# HRM2_30940 minibinder: interface notes

The target was the UPF0102 protein HRM2_30940 from Desulfobacteraceae, and the binder was a 90-residue helical minibinder. Structures and verdicts on binding alike were computed, not measured, so whether any of these designs really binds is unknown.

Target sequence: MENQKQRLGRLAEDAAQAFLENQGFTIVERNYRTRVAEIDIVAKEAETLVFVEVKARGAFSRGGPREAVSLAKQQKIILGARFFLMERGLVDVRVRFDVVAVYEENNAFRIELIRNAFQTD

Starting binder sequence: SSYLAKILRIFKKAVKALLEKIKKDPSAENKKIAKKLQEAIRKGQFKLFKEAGDEKDDDDDDDDEEELEEERKIANEFFSLVEQLQKLLA

The predicted pose of the binder on its target:
Amino acid sequence: MENQKQRLGRLAEDAAQAFLENQGFTIVERNYRTRVAEIDIVAKEAETLVFVEVKARGAFSRGGPREAVSLAKQQKIILGARFFLMERGLVDVRVRFDVVAVYEENNAFRIELIRNAFQTD
Amino acid sequence: SSYLAKILRIFKKAVKALLEKIKKDPSAENKKIAKKLQEAIRKGQFKLFKEAGDEKDDDDDDDDEEELEEERKIANEFFSLVEQLQKLLA
Repeated sequence: MENQKQRLGRLAEDAAQAFLENQGFTIVERNYRTRVAEIDIVAKEAETLVFVEVKARGAFSRGGPREAVSLAKQQKIILGARFFLMERGLVDVRVRFDVVAVYEENNAFRIELIRNAFQTD
Repeated sequence: SSYLAKILRIFKKAVKALLEKIKKDPSAENKKIAKKLQEAIRKGQFKLFKEAGDEKDDDDDDDDEEELEEERKIANEFFSLVEQLQKLLA
């Protein structure tokens, strides 16, 4: 049985994909997984390969960007991107790490795209 | 004890050795060998990572976090060496 949190997460990912497509992104893959990392959405915007973290948040959440995606989660996403690039034999491609924040408010979704939410060191 | 960590240490050692060899002798022959190793690692790494982490690759299990963090550390070190090798071959 799917609980409320799991359903919100699945719906948020679906909404994020539709939003990104409406913004001109091409979706490459959903739920890319390895043993040590997972990426919610891999997409392209023009020539840039974009690794997207989807965050479903209640309207009351006013935490800063640090609380939205922790440093530990950022490192996991970056590692996932490294696996993805190697698997596909992609070298010298422009990459970017974005966050799509999905707020559930009054039976509607408000979506915020945060481009370049974090970078590799 | 982690199976993924053991595999990554083996690959890391091989990449490091080849990186050092190319730094000493950047011949076309050594660069060709390095490109073959990159492809072999890509194929081998992907298959081994899928086999090793099929049902245990669950990010919401905090009880395994210390073991996964060690695996992540070794993976990051491996990728750093691979990226250095890519720069030398470009």

## The site

The binder sat against one face of a target helix, lined by K76, L79, R82, F83, M86 and E87, and against a neighboring loop carrying R35 and V36. The face is mixed: L79, F83 and M86 offer grease, while K76, R82 and R35 bring positive charge.

Helix 3 of the starting binder did most of the work. Its F79 lay across the target's L79, R82, F83 and M86, with A75 and F78 alongside. Its R72 reached V36, K76 and L79, N76 hydrogen-bonded to R82, and E83 formed a salt bridge with R82. Nearer the loop, E67 and E71 paired with R35. Helix 2 added R42, F46 and F49 around M86, E87 and F83, and L4 on helix 1 touched R35.

## Helix 1 and the middle of helix 3

Step 1 was the mutation K24A, on helix 1. It was predicted to leave binding essentially unchanged, so the baseline stayed as it was. K24 had no steady contact with the target, and neither did A24, which fits the flat result.

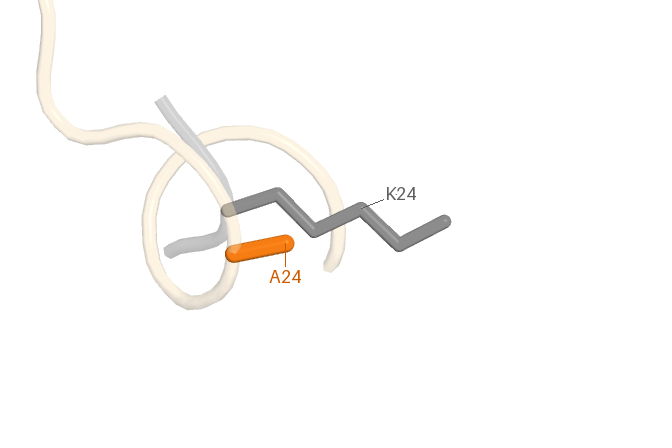
Close-up of K24A, with the old side chain in gray and the new one in orange; target residues would be blue, but none is close enough to be drawn. The close-ups each come from a single predicted structure, whose polar contacts are dashed; only those that persist from model to model count as bonds in the text.

Step 2 combined D57Y in the loop with R72I and F79Q on helix 3. The triple mutant was predicted to impair binding severely, and the baseline was kept. The model no longer placed the binder reliably, so there were no new contacts to read. F79Q did put a polar side chain where a ring had covered the target's L79, F83 and M86, a plausible cost, but the three mutations could not be separated.

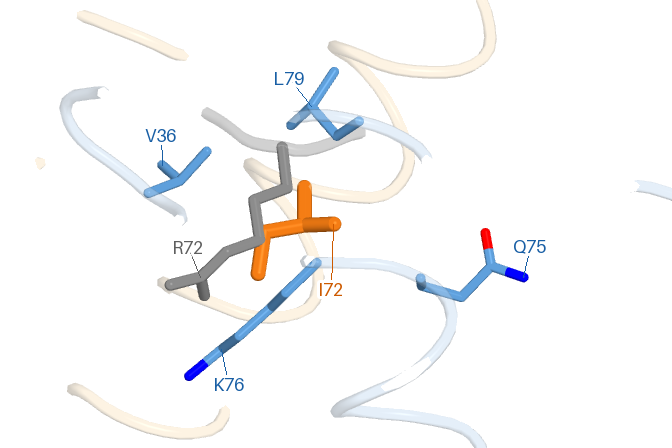
Close-up of R72I, with the target's V36, Q75, K76 and L79.

## The loop and the end of helix 3

Step 3 joined two loop mutations, K56R and D59Y, to E83K on helix 3. The variant ranked worse, and the baseline did not move. Neither loop position had a steady contact before or after. E83 lost its salt bridge with the target's R82, and a lysine there probably repels that arginine. This makes E83K the likeliest source of the loss, though not a proven one.

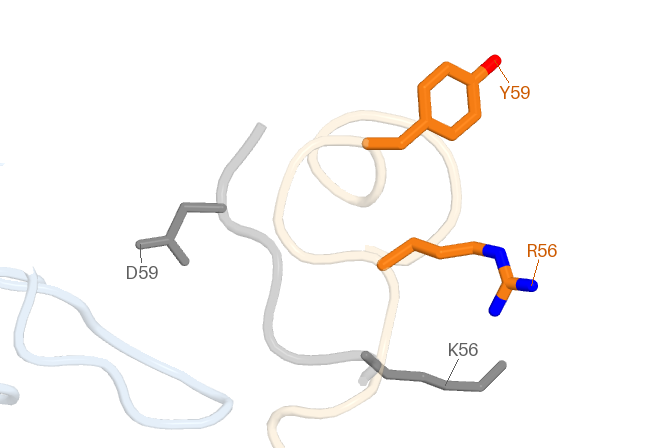
Close-up of K56R and D59Y, with the old binder laid onto the new pose; no target residue is close enough to be drawn.

## F49 on helix 2

Step 4 was F49L alone. It was expected to bind about as well as the baseline, which was retained. F49 had rested on the target's F83, and the smaller leucine only grazed it. That contact apparently carried little weight in this pose.

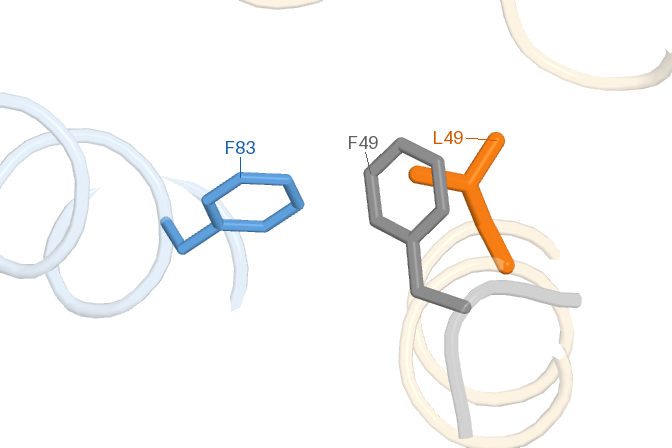
Close-up of F49L, with the target's F83.

## Position 72, beside K76

Step 5 was R72W alone. It was expected to reduce affinity sharply, and R72 stayed. The arginine had packed on the target's V36, K76 and L79 and hydrogen-bonded to the backbone of V36, despite the like charge of K76. With tryptophan the complex had no dependable pose; the side chain may simply be too bulky here.

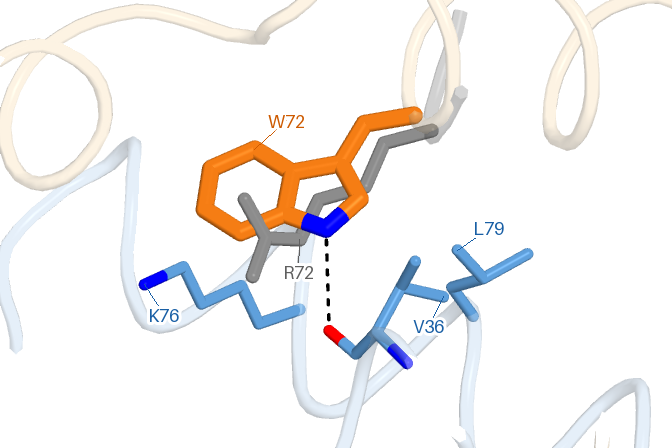
Close-up of R72W, with the target's V36, K76 and L79.

Step 6 put R72D together with I41E on helix 2 and E69Q on helix 3. This variant ranked far worse, leaving the baseline in place. Again the predicted placement could not be trusted. Aspartate offers K76 an opposite charge, but it is short and has little apolar surface for V36 and L79. I41 and E69 had made only faint contacts, with M86 and K76 respectively, and their share of the loss is unknown.

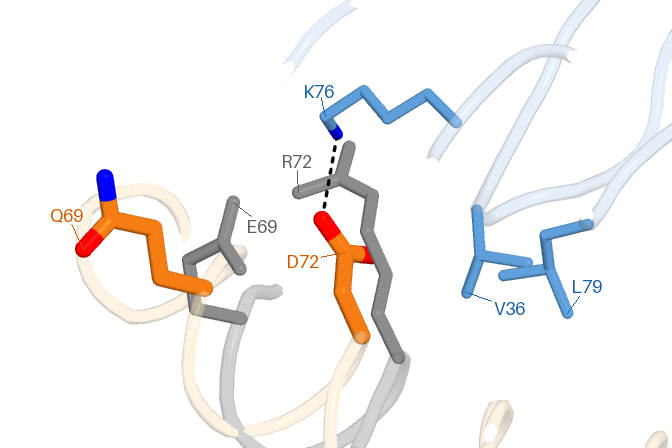
Close-up of R72D and E69Q, with the target's V36, K76 and L79.

Step 7 brought in L48M, R72M, N76F and V82Y. The combination was predicted to improve binding, and all four mutations were carried into the new baseline. M72 kept the packing on V36, K76 and L79 and added Q75, while the hydrogen bond to V36 was lost. F76 exchanged a hydrogen bond with R82 for packing on Q75, L79 and R82, and Y82 newly reached M86. M48 touched nothing. A long, uncharged methionine probably suits the greasy strip beside K76, but the gain belongs to the set.

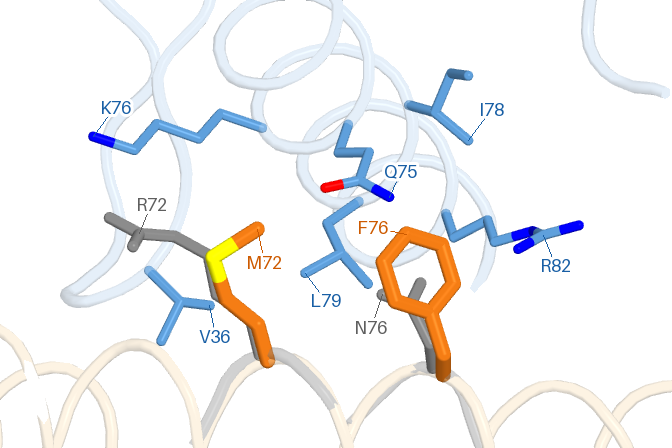
Close-up of R72M and N76F, with the target's V36, Q75, K76, I78, L79 and R82.

## Helix 2 at position 42, and the acids facing R35

Step 8 tested R42K, E71W, M72V and F79Q together. The variant was expected to be a much weaker binder, so the baseline held. V72 kept only V36, Q79 kept only R82, and W71 gave up the salt bridge with the target's R35. Binder residues L4 and F78 also lost their contacts with R35 and M86. The likely common thread is lost apolar cover, although no single mutation can be blamed.

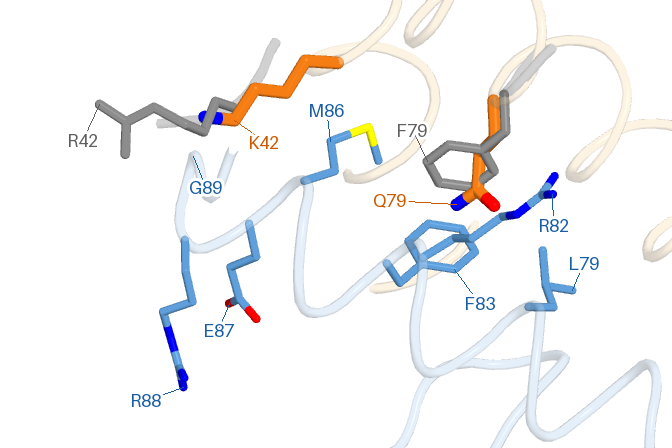
Close-up of F79Q and R42K, with the target's L79, R82, F83, M86, E87, R88 and G89.

Step 9 paired R42K with S1D at the binder's start and K56E in the loop. The variant ranked worse and was not adopted. K42 still packed on the target's M86 and hydrogen-bonded to its backbone, but it dropped R42's contact with G89. D1 and E56 touched nothing, so the contacts account for the loss only weakly.

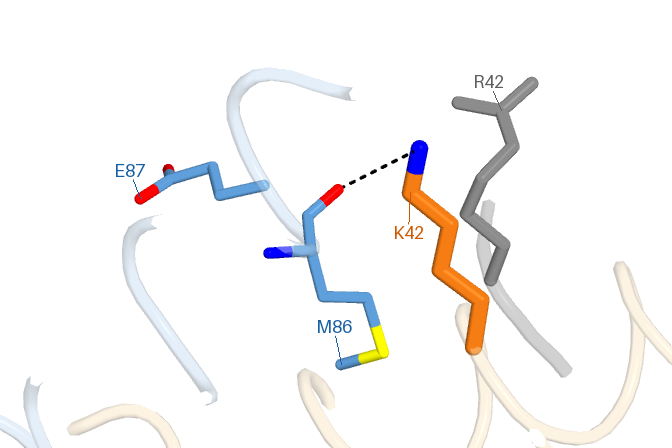
Close-up of R42K, with the old binder laid onto the new pose and the target's M86 and E87.

Step 10 was K56E by itself. No real change in binding was predicted, and K56 remained in the baseline. Here E56 formed a salt bridge with the target's R33, as opposite charges allow, yet without visible benefit. The loss in step 9 therefore more likely came from S1D, R42K or the combination.

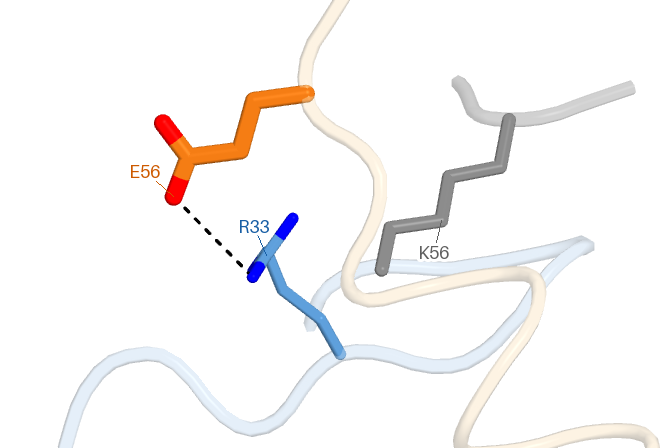
Close-up of K56E, with the old binder laid onto the new pose and the target's R33.

Step 11 combined R42Y with E67P and E71L. It was predicted to impair binding severely, and the baseline stood. Y42 still packed on M86, but both acids facing the target's R35 were gone, with L71 resting on V36 instead. Proline also tends to break a helix, so E67P may have disturbed helix 3 itself. The three effects remain entangled.

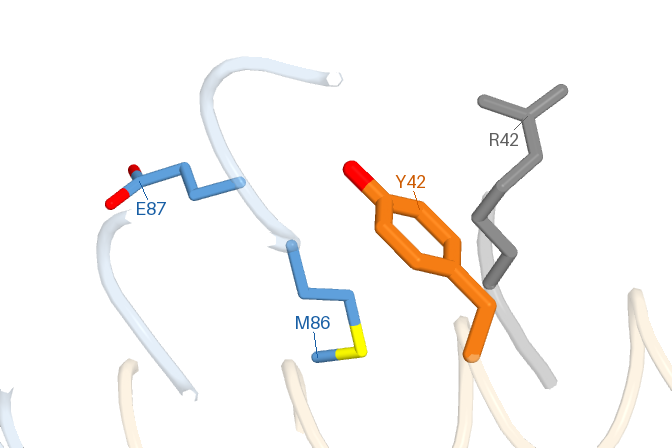
Close-up of R42Y, with the old binder laid onto the new pose and the target's M86 and E87.

## The patch around F83 and M86

Step 12 made four changes on helix 3: F79L, Y82F, E83D and Q86A. Together they ranked worse, and none was kept. L79 of the binder still covered the target's R82, F83 and M86, and F82 still packed on M86. D83, however, lost the salt bridge with R82, probably because aspartate is shorter than glutamate. Q86A also removed a faint contact with L90 and V91.

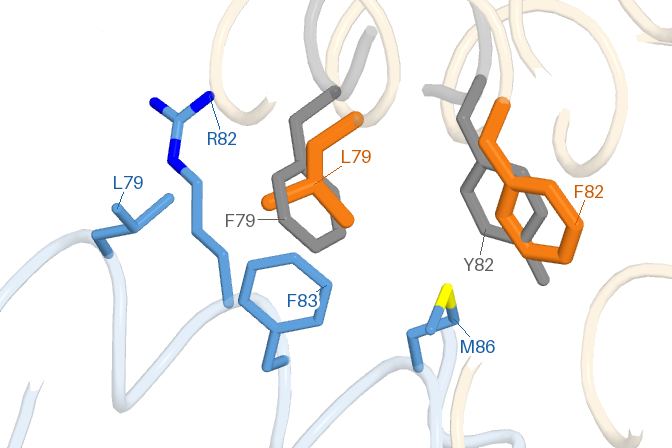
Close-up of F79L and Y82F, with the target's L79, R82, F83 and M86.

Step 13 grouped F46M, D59A, E71Q and F76Q. Predicted binding came out level with the baseline, which was left alone. M46 packed on the target's F83, M86 and E87, where F46 had only brushed M86. Q71 replaced the salt bridge to R35 with a hydrogen bond, and Q76 kept only L79. Gains and losses may have cancelled out.

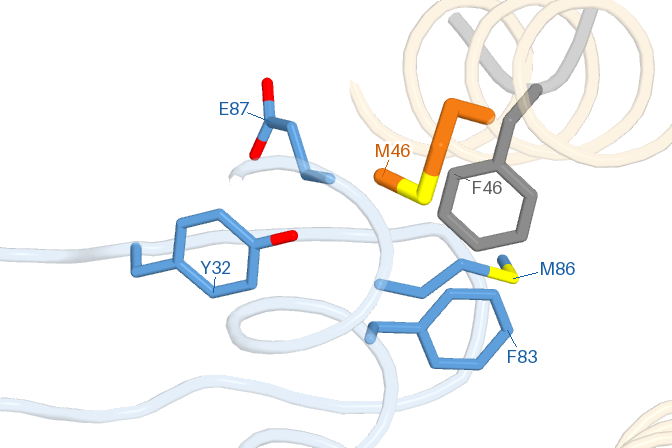
Close-up of F46M, with the target's Y32, F83, M86 and E87.

## Helix 2 and the C-terminus

Step 14 combined Q45I and K50N on helix 2 with A90R at the C-terminus. The variant ranked better, and all three mutations joined the baseline. I45 gained packing on the target's M86, and R90 formed a salt bridge with D92. N50 gave up only faint contacts. Grease against M86 and positive charge against D92 are both sensible matches, though their shares cannot be divided.

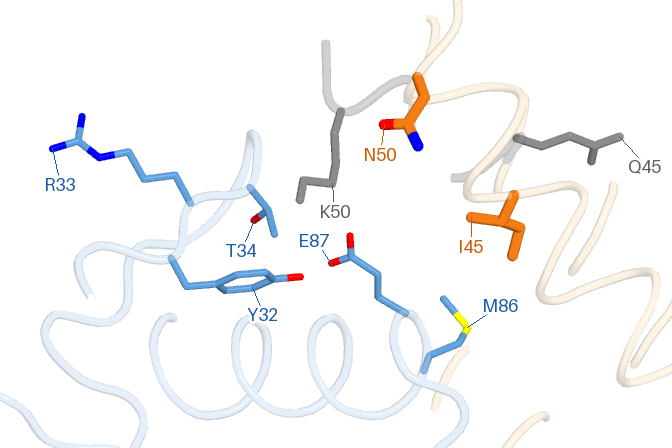
Close-up of Q45I and K50N, with the target's Y32, R33, T34, M86 and E87.

## Position 79, over the target's helix

Step 15 was F79L alone. It was expected to enhance affinity, and L79 entered the baseline. The leucine touched less, keeping the target's R82 and F83 but not its L79 or M86. Elsewhere, F49 gained T34 and R42 lost a hydrogen bond to the backbone of M86. The smaller side chain may fit better, but the contact list does not show why. The loss in step 12 thus probably came from its other mutations.

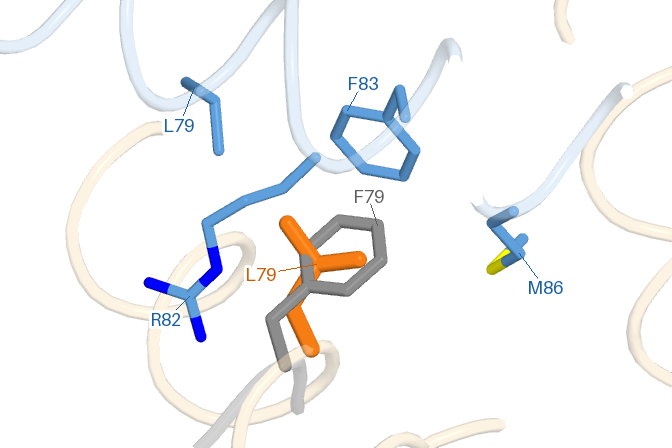
Close-up of F79L, with the target's L79, R82, F83 and M86.

Step 16 restored phenylalanine with L79F, alongside K56E and S80D. This variant was expected to be a weaker binder, and the baseline kept L79. F79 regained the target's L79 and M86, and D80 formed a salt bridge with R82, but F49 lost R35. More contacts did not mean a better prediction. The result agrees with step 15, without isolating position 79.

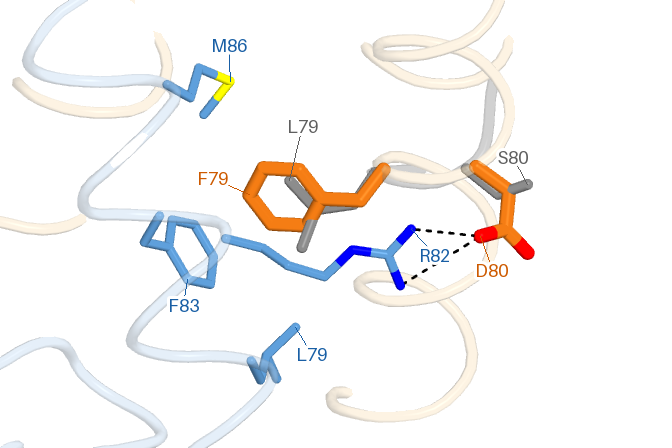
Close-up of L79F and S80D, with the target's L79, R82, F83 and M86.

## K87, near the end of helix 3

Step 17 was K87L alone. It was predicted to impair binding severely, and K87 stayed. Neither side chain touched the target. Around it, F46 lost F83 and M86 and F49 lost T34, while I45 gained F83 and F49 formed a backbone-to-backbone hydrogen bond with R35. These shifts hardly explain so large a drop.

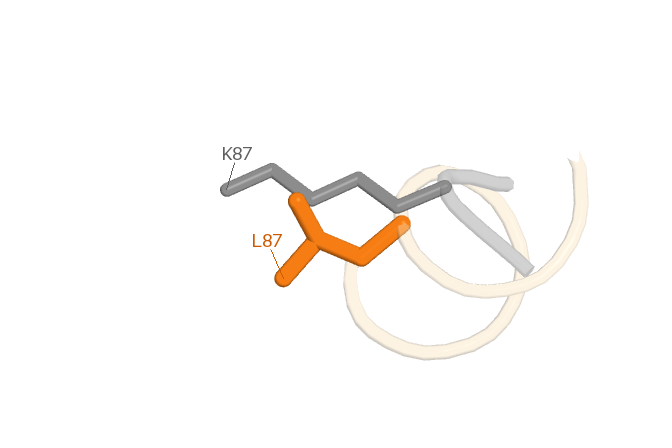
Close-up of K87L; no target residue is close enough to be drawn.

## The final design

The best design was the baseline from step 15, predicted to bind far better than the start. It carried Q45I, L48M, K50N, R72M, N76F, F79L, V82Y and A90R.

Final binder sequence: SSYLAKILRIFKKAVKALLEKIKKDPSAENKKIAKKLQEAIRKGIFKMFNEAGDEKDDDDDDDDEEELEEEMKIAFEFLSLYEQLQKLLR

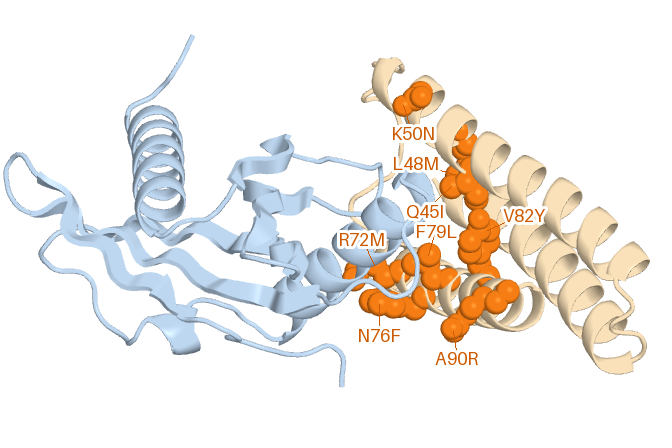
The whole final complex, with the target in pale blue, the binder in pale orange, and the side chains that differ from the start as orange spheres.

## What this target wants

The predictions favored an apolar helix 3 with charge at its edges. Position 72 needs a long, slim, uncharged side chain: methionine arrived in a winning set, tryptophan failed alone, and isoleucine, aspartate and valine appeared only in losing sets. Position 79 wants leucine rather than phenylalanine; glutamine there appeared only in sets that lost badly. Around M86, isoleucine at 45 and tyrosine at 82 look useful, while 46 seems to accept phenylalanine or methionine.

Charge should oppose the target's. Glutamate at 83 suits R82, and both lysine and aspartate there came with losses. Arginine at 90 suits D92. Acids at 67 and 71 can pair with R35, but glutamine at 71 was tolerated within a neutral set, so that pairing may not be essential. Arginine at 42 is the cautious choice, since lysine and tyrosine were seen only in losing sets.

Avoid bulk at 72, proline at 67 and the loss of K87, whose importance the contacts do not explain. Positions 24 and 56 looked permissive when changed alone. Above all, a longer contact list was not a reliable guide to a better predicted binder.